Changes to a minibinder against phosphoribosyl-AMP cyclohydrolase

The target is bacterial phosphoribosyl-AMP cyclohydrolase: MSRKWLNKVKWDDHGLVPVIVQEQGSNDVLMFAFMNREALQKTVETGEAVFWSRSRKRLWHKGEESGHIQQVHEIRLDCDEDVVLLRVTQVGGIACHTGRHACFFQKFEGTAEDGDWHTVEPVLKNPDDIYAGKPGHNHE

The starting minibinder is: HPYENLSPEEEREFIEGTALMVLDDMEYTRDDLVEILEEEGEEGLREILRKKLDEPQFSNYLSKRNREAFVERLVALAEERRRQ

A model of the two together, with the target as the first chain:
Amino acid sequence: MSRKWLNKVKWDDHGLVPVIVQEQGSNDVLMFAFMNREALQKTVETGEAVFWSRSRKRLWHKGEESGHIQQVHEIRLDCDEDVVLLRVTQVGGIACHTGRHACFFQKFEGTAEDGDWHTVEPVLKNPDDIYAGKPGHNHE
Amino acid sequence: HPYENLSPEEEREFIEGTALMVLDDMEYTRDDLVEILEEEGEEGLREILRKKLDEPQFSNYLSKRNREAFVERLVALAEERRRQ
């Protein structure tokens, strides 16, 4: 069932919109992904982040297998209506597959002539904190 | 590789405790694995999983030993799911 608010979004030539995922509270940018119409509709319906996987060409319900879903508090559209912002709680506290809180952990430092990328965020998973699906365990 | 020097028991706990998170990070579900298992057979599924885990996304933090253990665990999860 199509809704008028879906038509507000300026979907790109592939029917997708880029999505910035921000942590509610800290305002950290956790990750970047894409949605199609169905993904955005399911995100609204479930209150959990659902993306479109470009590599799998399917919906991707973030965390559905492990339970480490992203609980959505706000959905915003940018001024040009072609970027979506999600404000979420990341169940488990780790949004990035590298075991880090957020996917933007490399910082450029230096000049155009000799600059480089430096890792500035820690890996948060260690052997003693290995997940078993326990709520709230990740940050204690 | 932060997980490469685990004891055998620590490694087992790591693999078993995080396999579903790794599956999520591949953007696969267990039903997707069952579909692949039925289409490609067990060895075909292993090859697909191995190629996926060899990508920098995973190989940057999972040692080769870790990745092989995850392949076997994910195959086991697919077999278990198929029988449900």
């Amino acid at each position: 069932m199509s809704r008028k608010w879906l038509n507000k979004v300026k979907w790109d030539d592939h029917g997708l919109v880029p999505v910035i995922v921000q942590e509610q509270g800290s305002n950290d940018v956790l990750m970047f992904a894409f949605m199609n119409r169905e993904a955005l509709q399911k995100t609204v319906e479930t209150g959990e982040a659902v993306f479109w996987s470009r590599s799998r060409k399917r919906l991707w319900h973030k965390g559905e297998e492990s339970g480490h879903i992203q609980q959505v508090h706000e959905i915003r559209l940018d001024c040009d209506e072609d970027v979506v912002l999600l404000r979420v709680t990341q169940v488990g506290g780790i949004a990035c597959h590298t075991g880090r809180h957020a996917c933007f952990f490399q910082k450029f430092e230096g000049t155009a002539e000799d600059g480089d990328w430096h890792t500035v965020e820690p890996v948060l998973k260690n052997p003693d904190d290995i997940y078993a699906g326990k709520p709230g365990h990740n940050h204690e | 590789h932060p997980y490469e020097n685990l004891s055998p028991e620590e490694e087992r706990e790591f693999i078993e405790g995080t396999a579903l998170m790794v599956l999520d990070d591949m953007e696969y579900t267990r039903d997707d694995l069952v579909e692949i298992l039925e289409e490609e057979g067990e060895e075909g599924l292993r090859e697909i999983l191995r190629k996926k885990l060899d990508e920098p996304q995973f190989s940057n933090y999972l040692s080769k030993r870790n990745r092989e253990a995850f392949v076997e665990r994910l195959v086991a999860l697919a077999e278990e799911r198929r029988r449900q």

Every structure and outcome here comes from computation, with nothing measured in the lab.

The first mutant is M21L/E27K/R30M/Y61N. In the starting binder, Met21 lies against the target's Ser66, His68 and Lys125, Glu27 hydrogen bonds to its Ser53, Arg30 forms a salt bridge with its Glu65, and Tyr61 bonds to the backbone of its His97. Predicted affinity goes down, so the start remains the parent sequence. No reliable pose emerges, but I suspect the lost salt bridge, and perhaps a lysine placed near target Arg56.

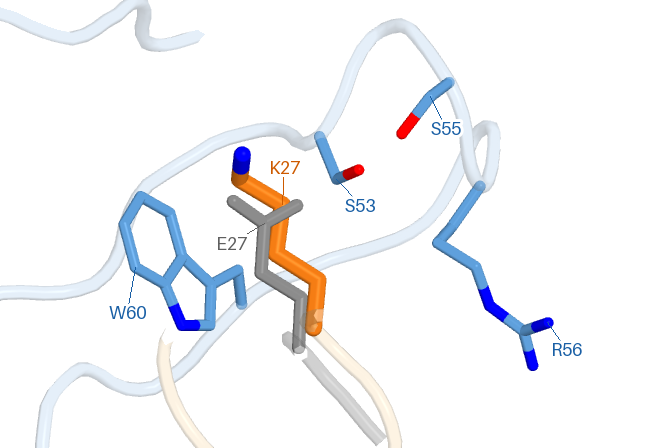
E27K is shown with the old side chain in gray, the new one in orange, and target Ser53, Ser55, Arg56 and Trp60 in blue. The close-ups each come from a single predicted structure, whose polar contacts are dashed; only those that persist from model to model count as bonds in the text.

F14Y/M21L/R30P/Y61F revisits three of those binder positions and adds Phe14, which rests on target Ile130. With these changes in place, the binder is predicted to bind far worse, and it cannot be placed with confidence. Proline at 30 can neither pair with target Glu65 nor donate a backbone hydrogen bond, a plausible cause that I cannot separate from the other changes.

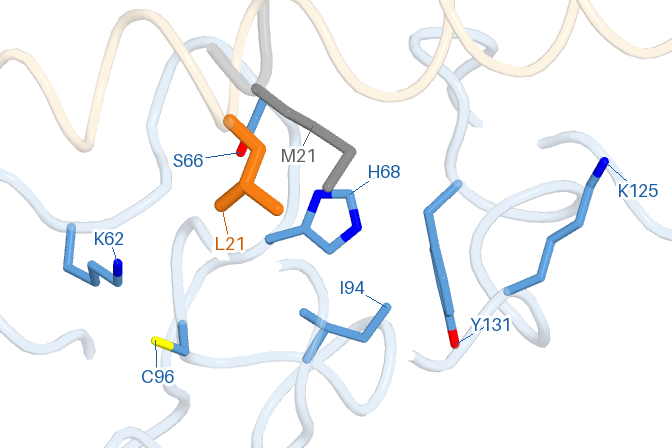
M21L is shown among target residues including Ser66, His68, Ile94 and Lys125.

In E13I/G17V/D24N, binder Glu13 only grazes target Ile130 and Gly17 has no steady partner, while Asp24 hydrogen bonds to the backbone of target Glu65 and Ser66 and to the Ser66 hydroxyl. The computed effect on binding is strongly negative, and the pose is uncertain. Those target residues begin a helix, where exposed backbone NH groups welcome a carboxylate. Neutral asparagine probably serves less well, though the added bulk at 13 and 17 may also matter.

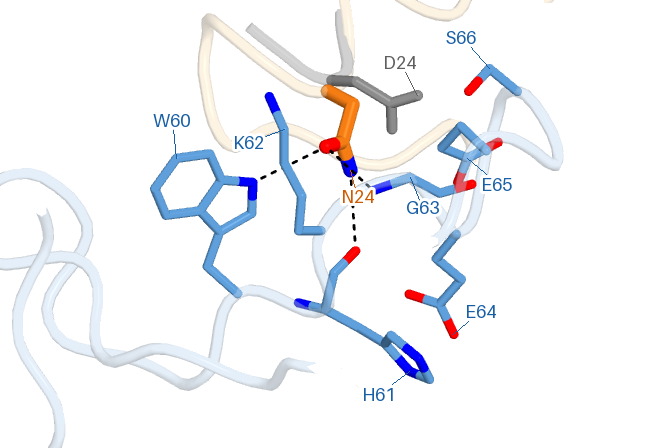
D24N is shown beside the target stretch from Trp60 to Ser66.

Next comes M21F/D32E/D54E/Q57G. Binder Met21 sits by target His68, Asp32 pairs with target Arg56 and Arg58, Asp54 makes no lasting contact, and Gln57 leans on target His97. My reading of the prediction is that binding is essentially unchanged, and the parent sequence stays. The new Phe21 meets target His68 and Ile94, and Glu32 keeps both salt bridges, but Gly57 almost lets go of target His97. Gains and losses may simply cancel.

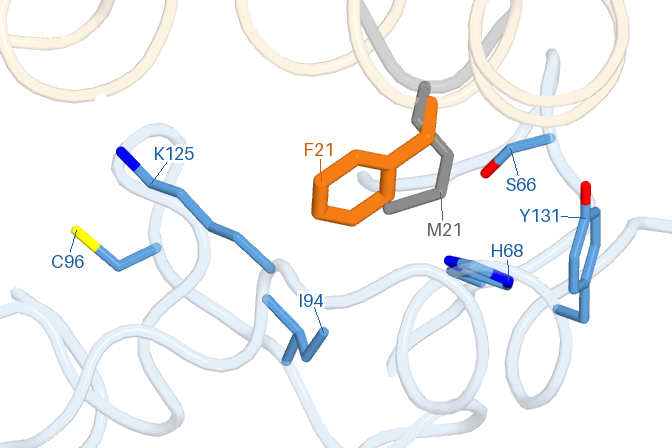
M21F is shown with nearby target residues, including His68 and Ile94.

E27M alone replaces the binder glutamate that bonds to target Ser53 and lies against Trp60. The expected effect is that binding gets neither stronger nor weaker, so the change is not kept. Methionine gives up the hydrogen bond but stays on target Trp60, which suggests that covering this ring does not require a charge.

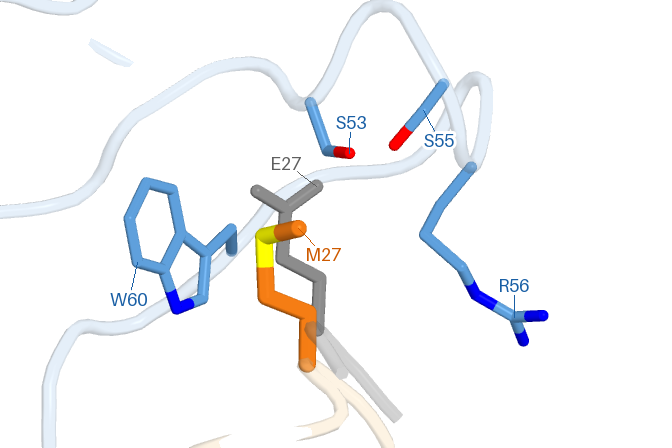
E27M is shown next to target Ser53, Ser55, Arg56 and Trp60.

Y61F removes the hydroxyl through which binder Tyr61 bonds to the backbone of target His97. Once it is made, the binder is predicted to grip about as tightly as the parent sequence, which is retained. The ring still rests on target Thr98, so the hydrogen bond looks dispensable in this background.

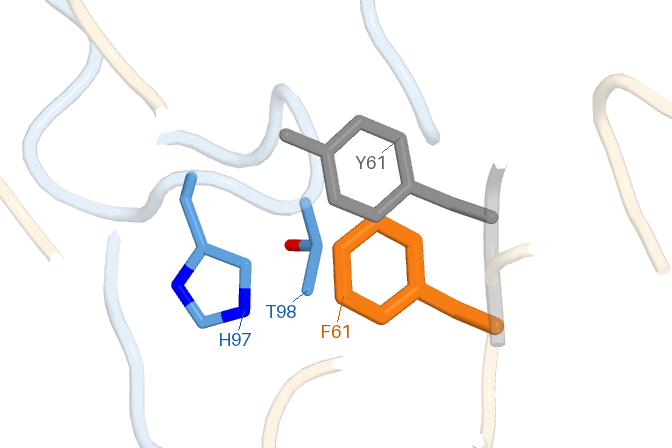
Y61F is shown beside target His97 and Thr98.

G17T/T18I/Q57Y/Y61Q alters binder Gly17, which has no regular contact, Thr18, which brushes target Ile130, and Gln57 and Tyr61, which both hold target His97. Predicted affinity drops sharply, with no dependable pose to inspect. Since phenylalanine is tolerated at 61, losing the ring may be what hurts, but crowding at 17 or 57 is just as possible.

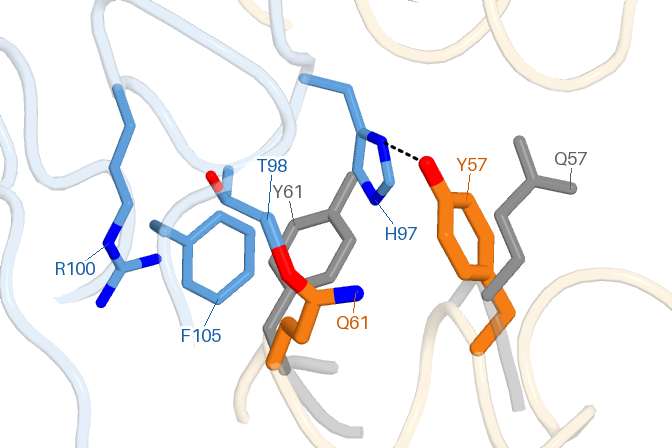
Q57Y/Y61Q is shown with target His97, Thr98, Arg100 and Phe105.

F14L/M21A/D32G changes the binder's Phe14 on target Ile130, its Met21 on target Ser66, His68 and Lys125, and its Asp32 by target Arg56 and Arg58. With all three in place, the binder is expected to bind much worse. The model settles on no clear arrangement. All three side chains shrink, so I infer a combined loss of packing and charge pairing, perhaps with glycine loosening the binder's second helix.

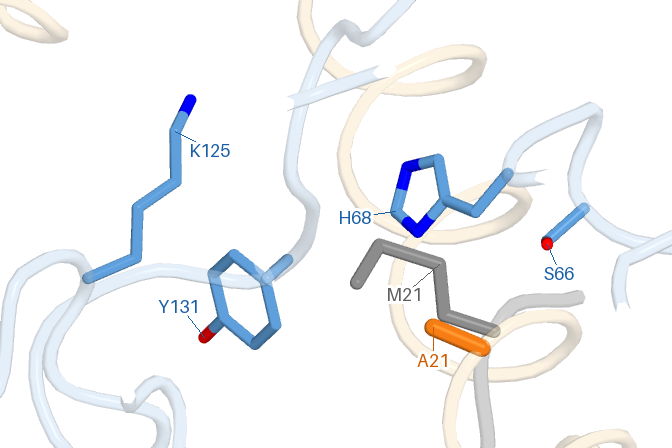
M21A is shown with target Ser66, His68, Lys125 and Tyr131.

L20P/D24Y/D25N falls in the binder's first helix, where Leu20 covers target Glu65 and Ser66, Asp24 bonds to their backbone, and Asp25 touches target His97. The predicted effect on binding is large and negative, and no trustworthy complex results. Proline probably distorts the helix, and tyrosine seems a poor substitute for a small carboxylate tucked against backbone, though neither is tested alone.

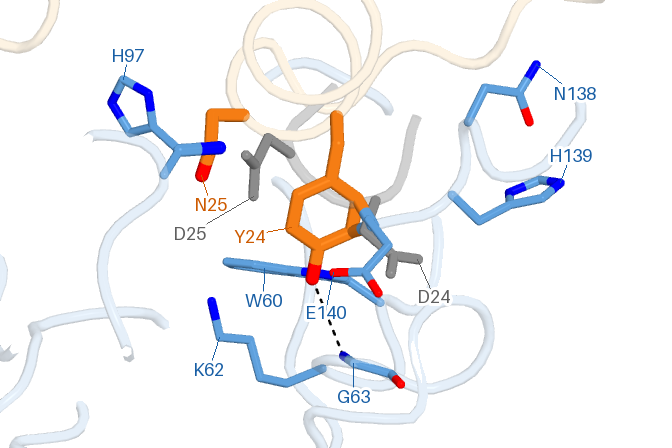
D24Y/D25N is shown with target residues including Trp60, Lys62, Gly63 and His97.

E27M/K52V again replaces binder Glu27, on target Ser53 and Trp60, along with Lys52, which only skims target Ser55. My guess from the model is that the pair strengthens binding, and this mutant becomes the parent sequence. Met27 now lies against target Ser53, Arg56 and Trp60. Binder Val52 also meets that arginine, and the backbone of binder Met26 bonds to it, while Asp32 loses its salt bridge there. Because E27M alone is neutral, K52V seems to make the difference, by itself or with the methionine. Removing a positive charge and offering a nonpolar surface would both suit the arginine's long side chain.

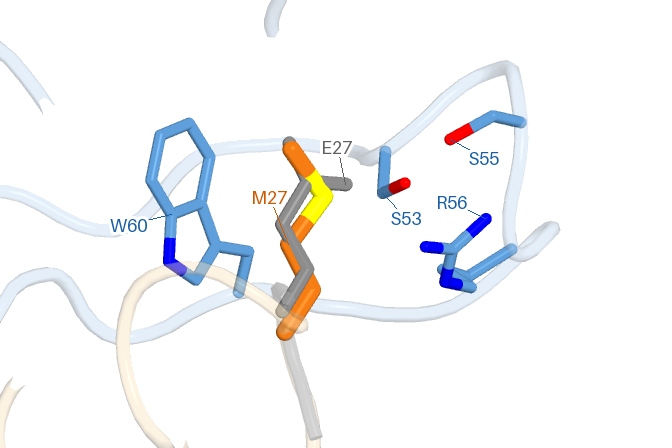
E27M is shown in this double mutant with target Ser53, Ser55, Arg56 and Trp60.

D32Q takes the charge off binder Asp32, which now forms its salt bridge with target Arg58 alone. The likely effect, as computed, is that binding gets stronger, and the change is carried forward. Gln32 hydrogen bonds to that arginine and lies along it, and the backbone of binder Met27 gains a bond to it too. Reach and geometry may count for more than charge here.

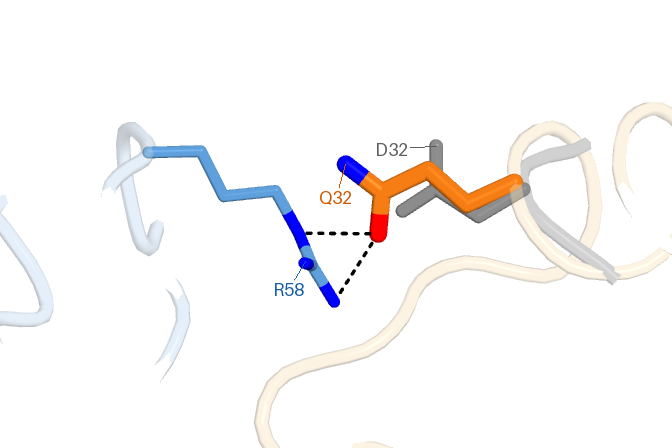
D32Q is shown beside target Arg58.

In V22M/I48V/Q57A, binder Val22 and Ile48 have no consistent target contact, while Gln57 lies on target His97. Once these changes are made, the binder is expected to grip more tightly than the parent sequence, and all three are kept. The pose shifts, with Ala57 bonding to target His97 through its backbone, Met22 just reaching target Pro127, and Val48 still out of contact. Binder Phe14 and Met21 pick up target Lys125, and binder Leu62 finds Pro127. The gain may come from this reseating, which I cannot assign to one change.

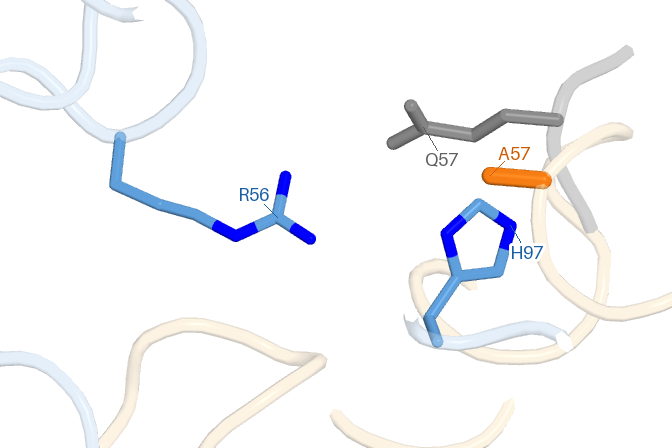
Q57A is shown with target Arg56 and His97.

L6M/E42I/L62Y/F70L involves two binder residues now off the interface, Leu6 and Glu42, plus Leu62 on target Pro127 and Asp128, and Phe70 on target Ile130 and Tyr131. Predicted affinity goes up, making this the parent sequence. Tyr62 keeps the leucine's contacts and adds a hydrogen bond to the backbone of target His97, Leu70 stays on target Tyr131, and Met6 and Ile42 remain uninvolved. The pose moves again, bringing binder Asp24 to the backbone of target Glu64 and binder Tyr61 onto target Phe105. A tyrosine bridging two target segments is an appealing explanation, but the four changes arrive together.

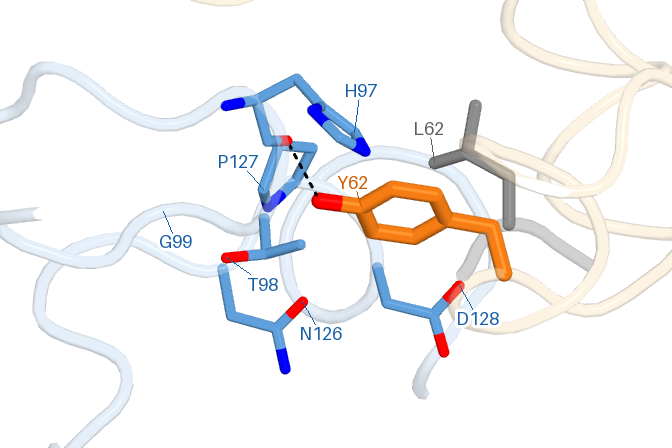
L62Y is shown with target His97 to Gly99 and Asn126 to Asp128.

E55V replaces a binder loop glutamate that forms a salt bridge with target Arg56. With valine in place, the binder is predicted to bind far worse, so Glu55 stays. There is no convincing pose, but a single change points directly at this position, and the lost charge pair is the simplest reading.

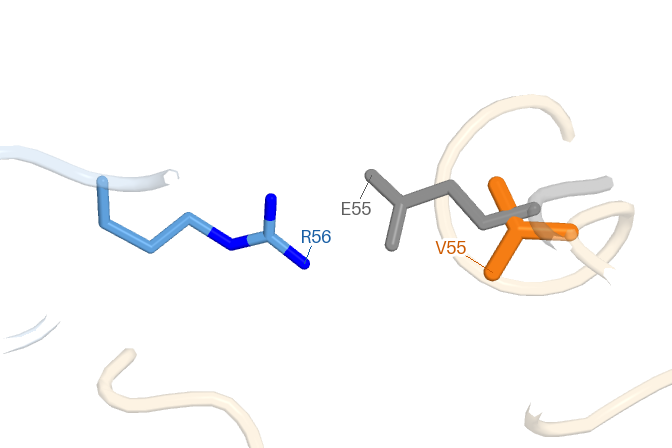
E55V is shown near target Arg56, with the mutant laid onto the pose of the parent sequence.

V52I adds one carbon to binder Val52, which sits against target Arg56. The modelled effect on binding is negative, and valine is retained. Isoleucine touches the same arginine, so the contacts do not explain the loss. Space there may simply be tight.

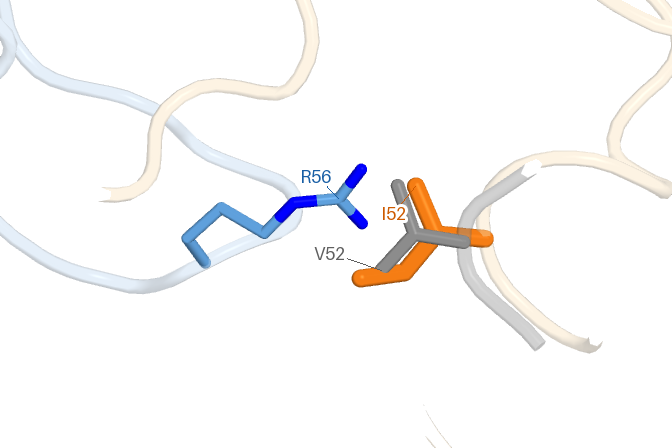
V52I is shown next to target Arg56.

R30Y/L70Y replaces binder Arg30, which holds target Glu65 by a salt bridge and a backbone hydrogen bond, and binder Leu70, which rests on target Tyr131. I take the prediction to mean that this greatly weakens binding, and neither change is kept. Without a credible pose, I can only suggest the missing charge at 30 or a poor fit for tyrosine at 70.

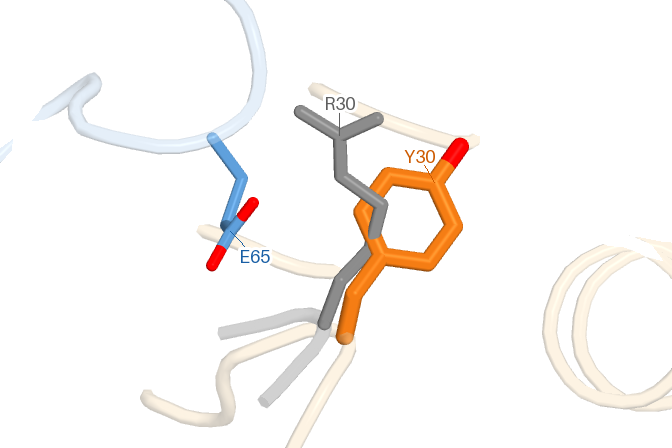
R30Y is shown beside target Glu65.

L20E/R30I/Y61F changes binder Leu20 on target Glu65 and Ser66, binder Arg30 paired with that same glutamate, and binder Tyr61 on target Thr98 and Phe105. The expected effect is that binding gets much weaker, with the placement again unresolved. Adding a negative charge near target Glu65 while removing its positive partner is probably costly. Y61F is a lesser suspect, though it was tested alone only in the starting sequence.

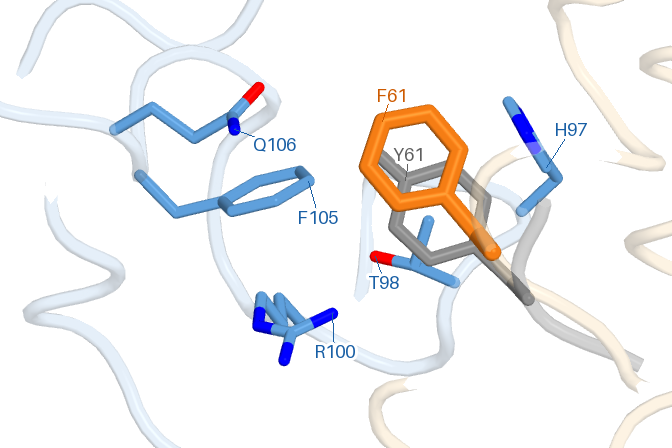
Y61F is shown with target His97, Thr98, Arg100, Phe105 and Gln106.

The best design overall carries L6M/V22M/E27M/D32Q/E42I/I48V/K52V/Q57A/L62Y/F70L. It has a confidently modelled interface and is predicted to bind far better than the start. Its sequence is: HPYENMSPEEEREFIEGTALMMLDDMMYTRDQLVEILEEEGIEGLREVLRKVLDEPAFSNYYSKRNREALVERLVALAEERRRQ

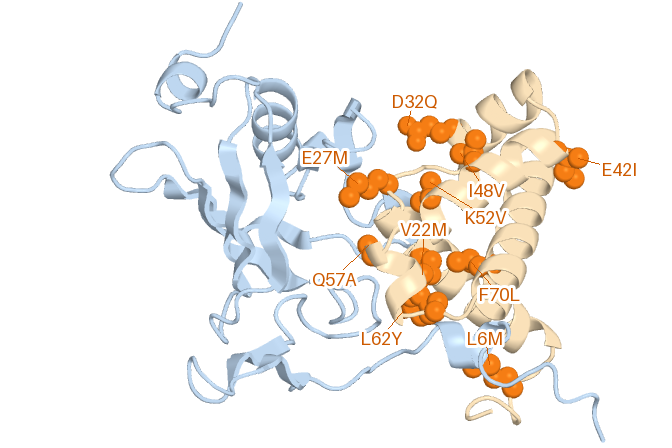
The whole final complex is shown with the target in pale blue, the binder in pale orange, and the side chains that differ from the start as orange spheres.

Around the target's Glu64 to Ser66, the predictions favor a binder with aspartate at 24 to accept backbone hydrogen bonds, arginine at 30 to pair with Glu65, and nonpolar bulk at 20 and 21. Around the target's Arg56, Arg58 and Trp60, they favor glutamate at 55, a compact valine at 52, methionine at 27 and glutamine at 32. The preferences at 32, 52 and 55 have the most direct support, since each is tested alone.

Near the target's His97, the favored binder has a small alanine at 57, an aromatic ring at 61 and a tyrosine at 62 that also reaches target Pro127. Binder Phe14, Met22 and Leu70 supply nonpolar cover for target Ile130, Pro127 and Tyr131.

The predictions argue against swapping the binder's acid at 55 for valine or enlarging its valine at 52. With less certainty, because these changes come in groups, they also argue against replacing binder Asp24 or Arg30, trimming Met21, enlarging Gly17, losing the ring at 61, putting proline in the interface helices, or setting a new negative charge beside target Glu65.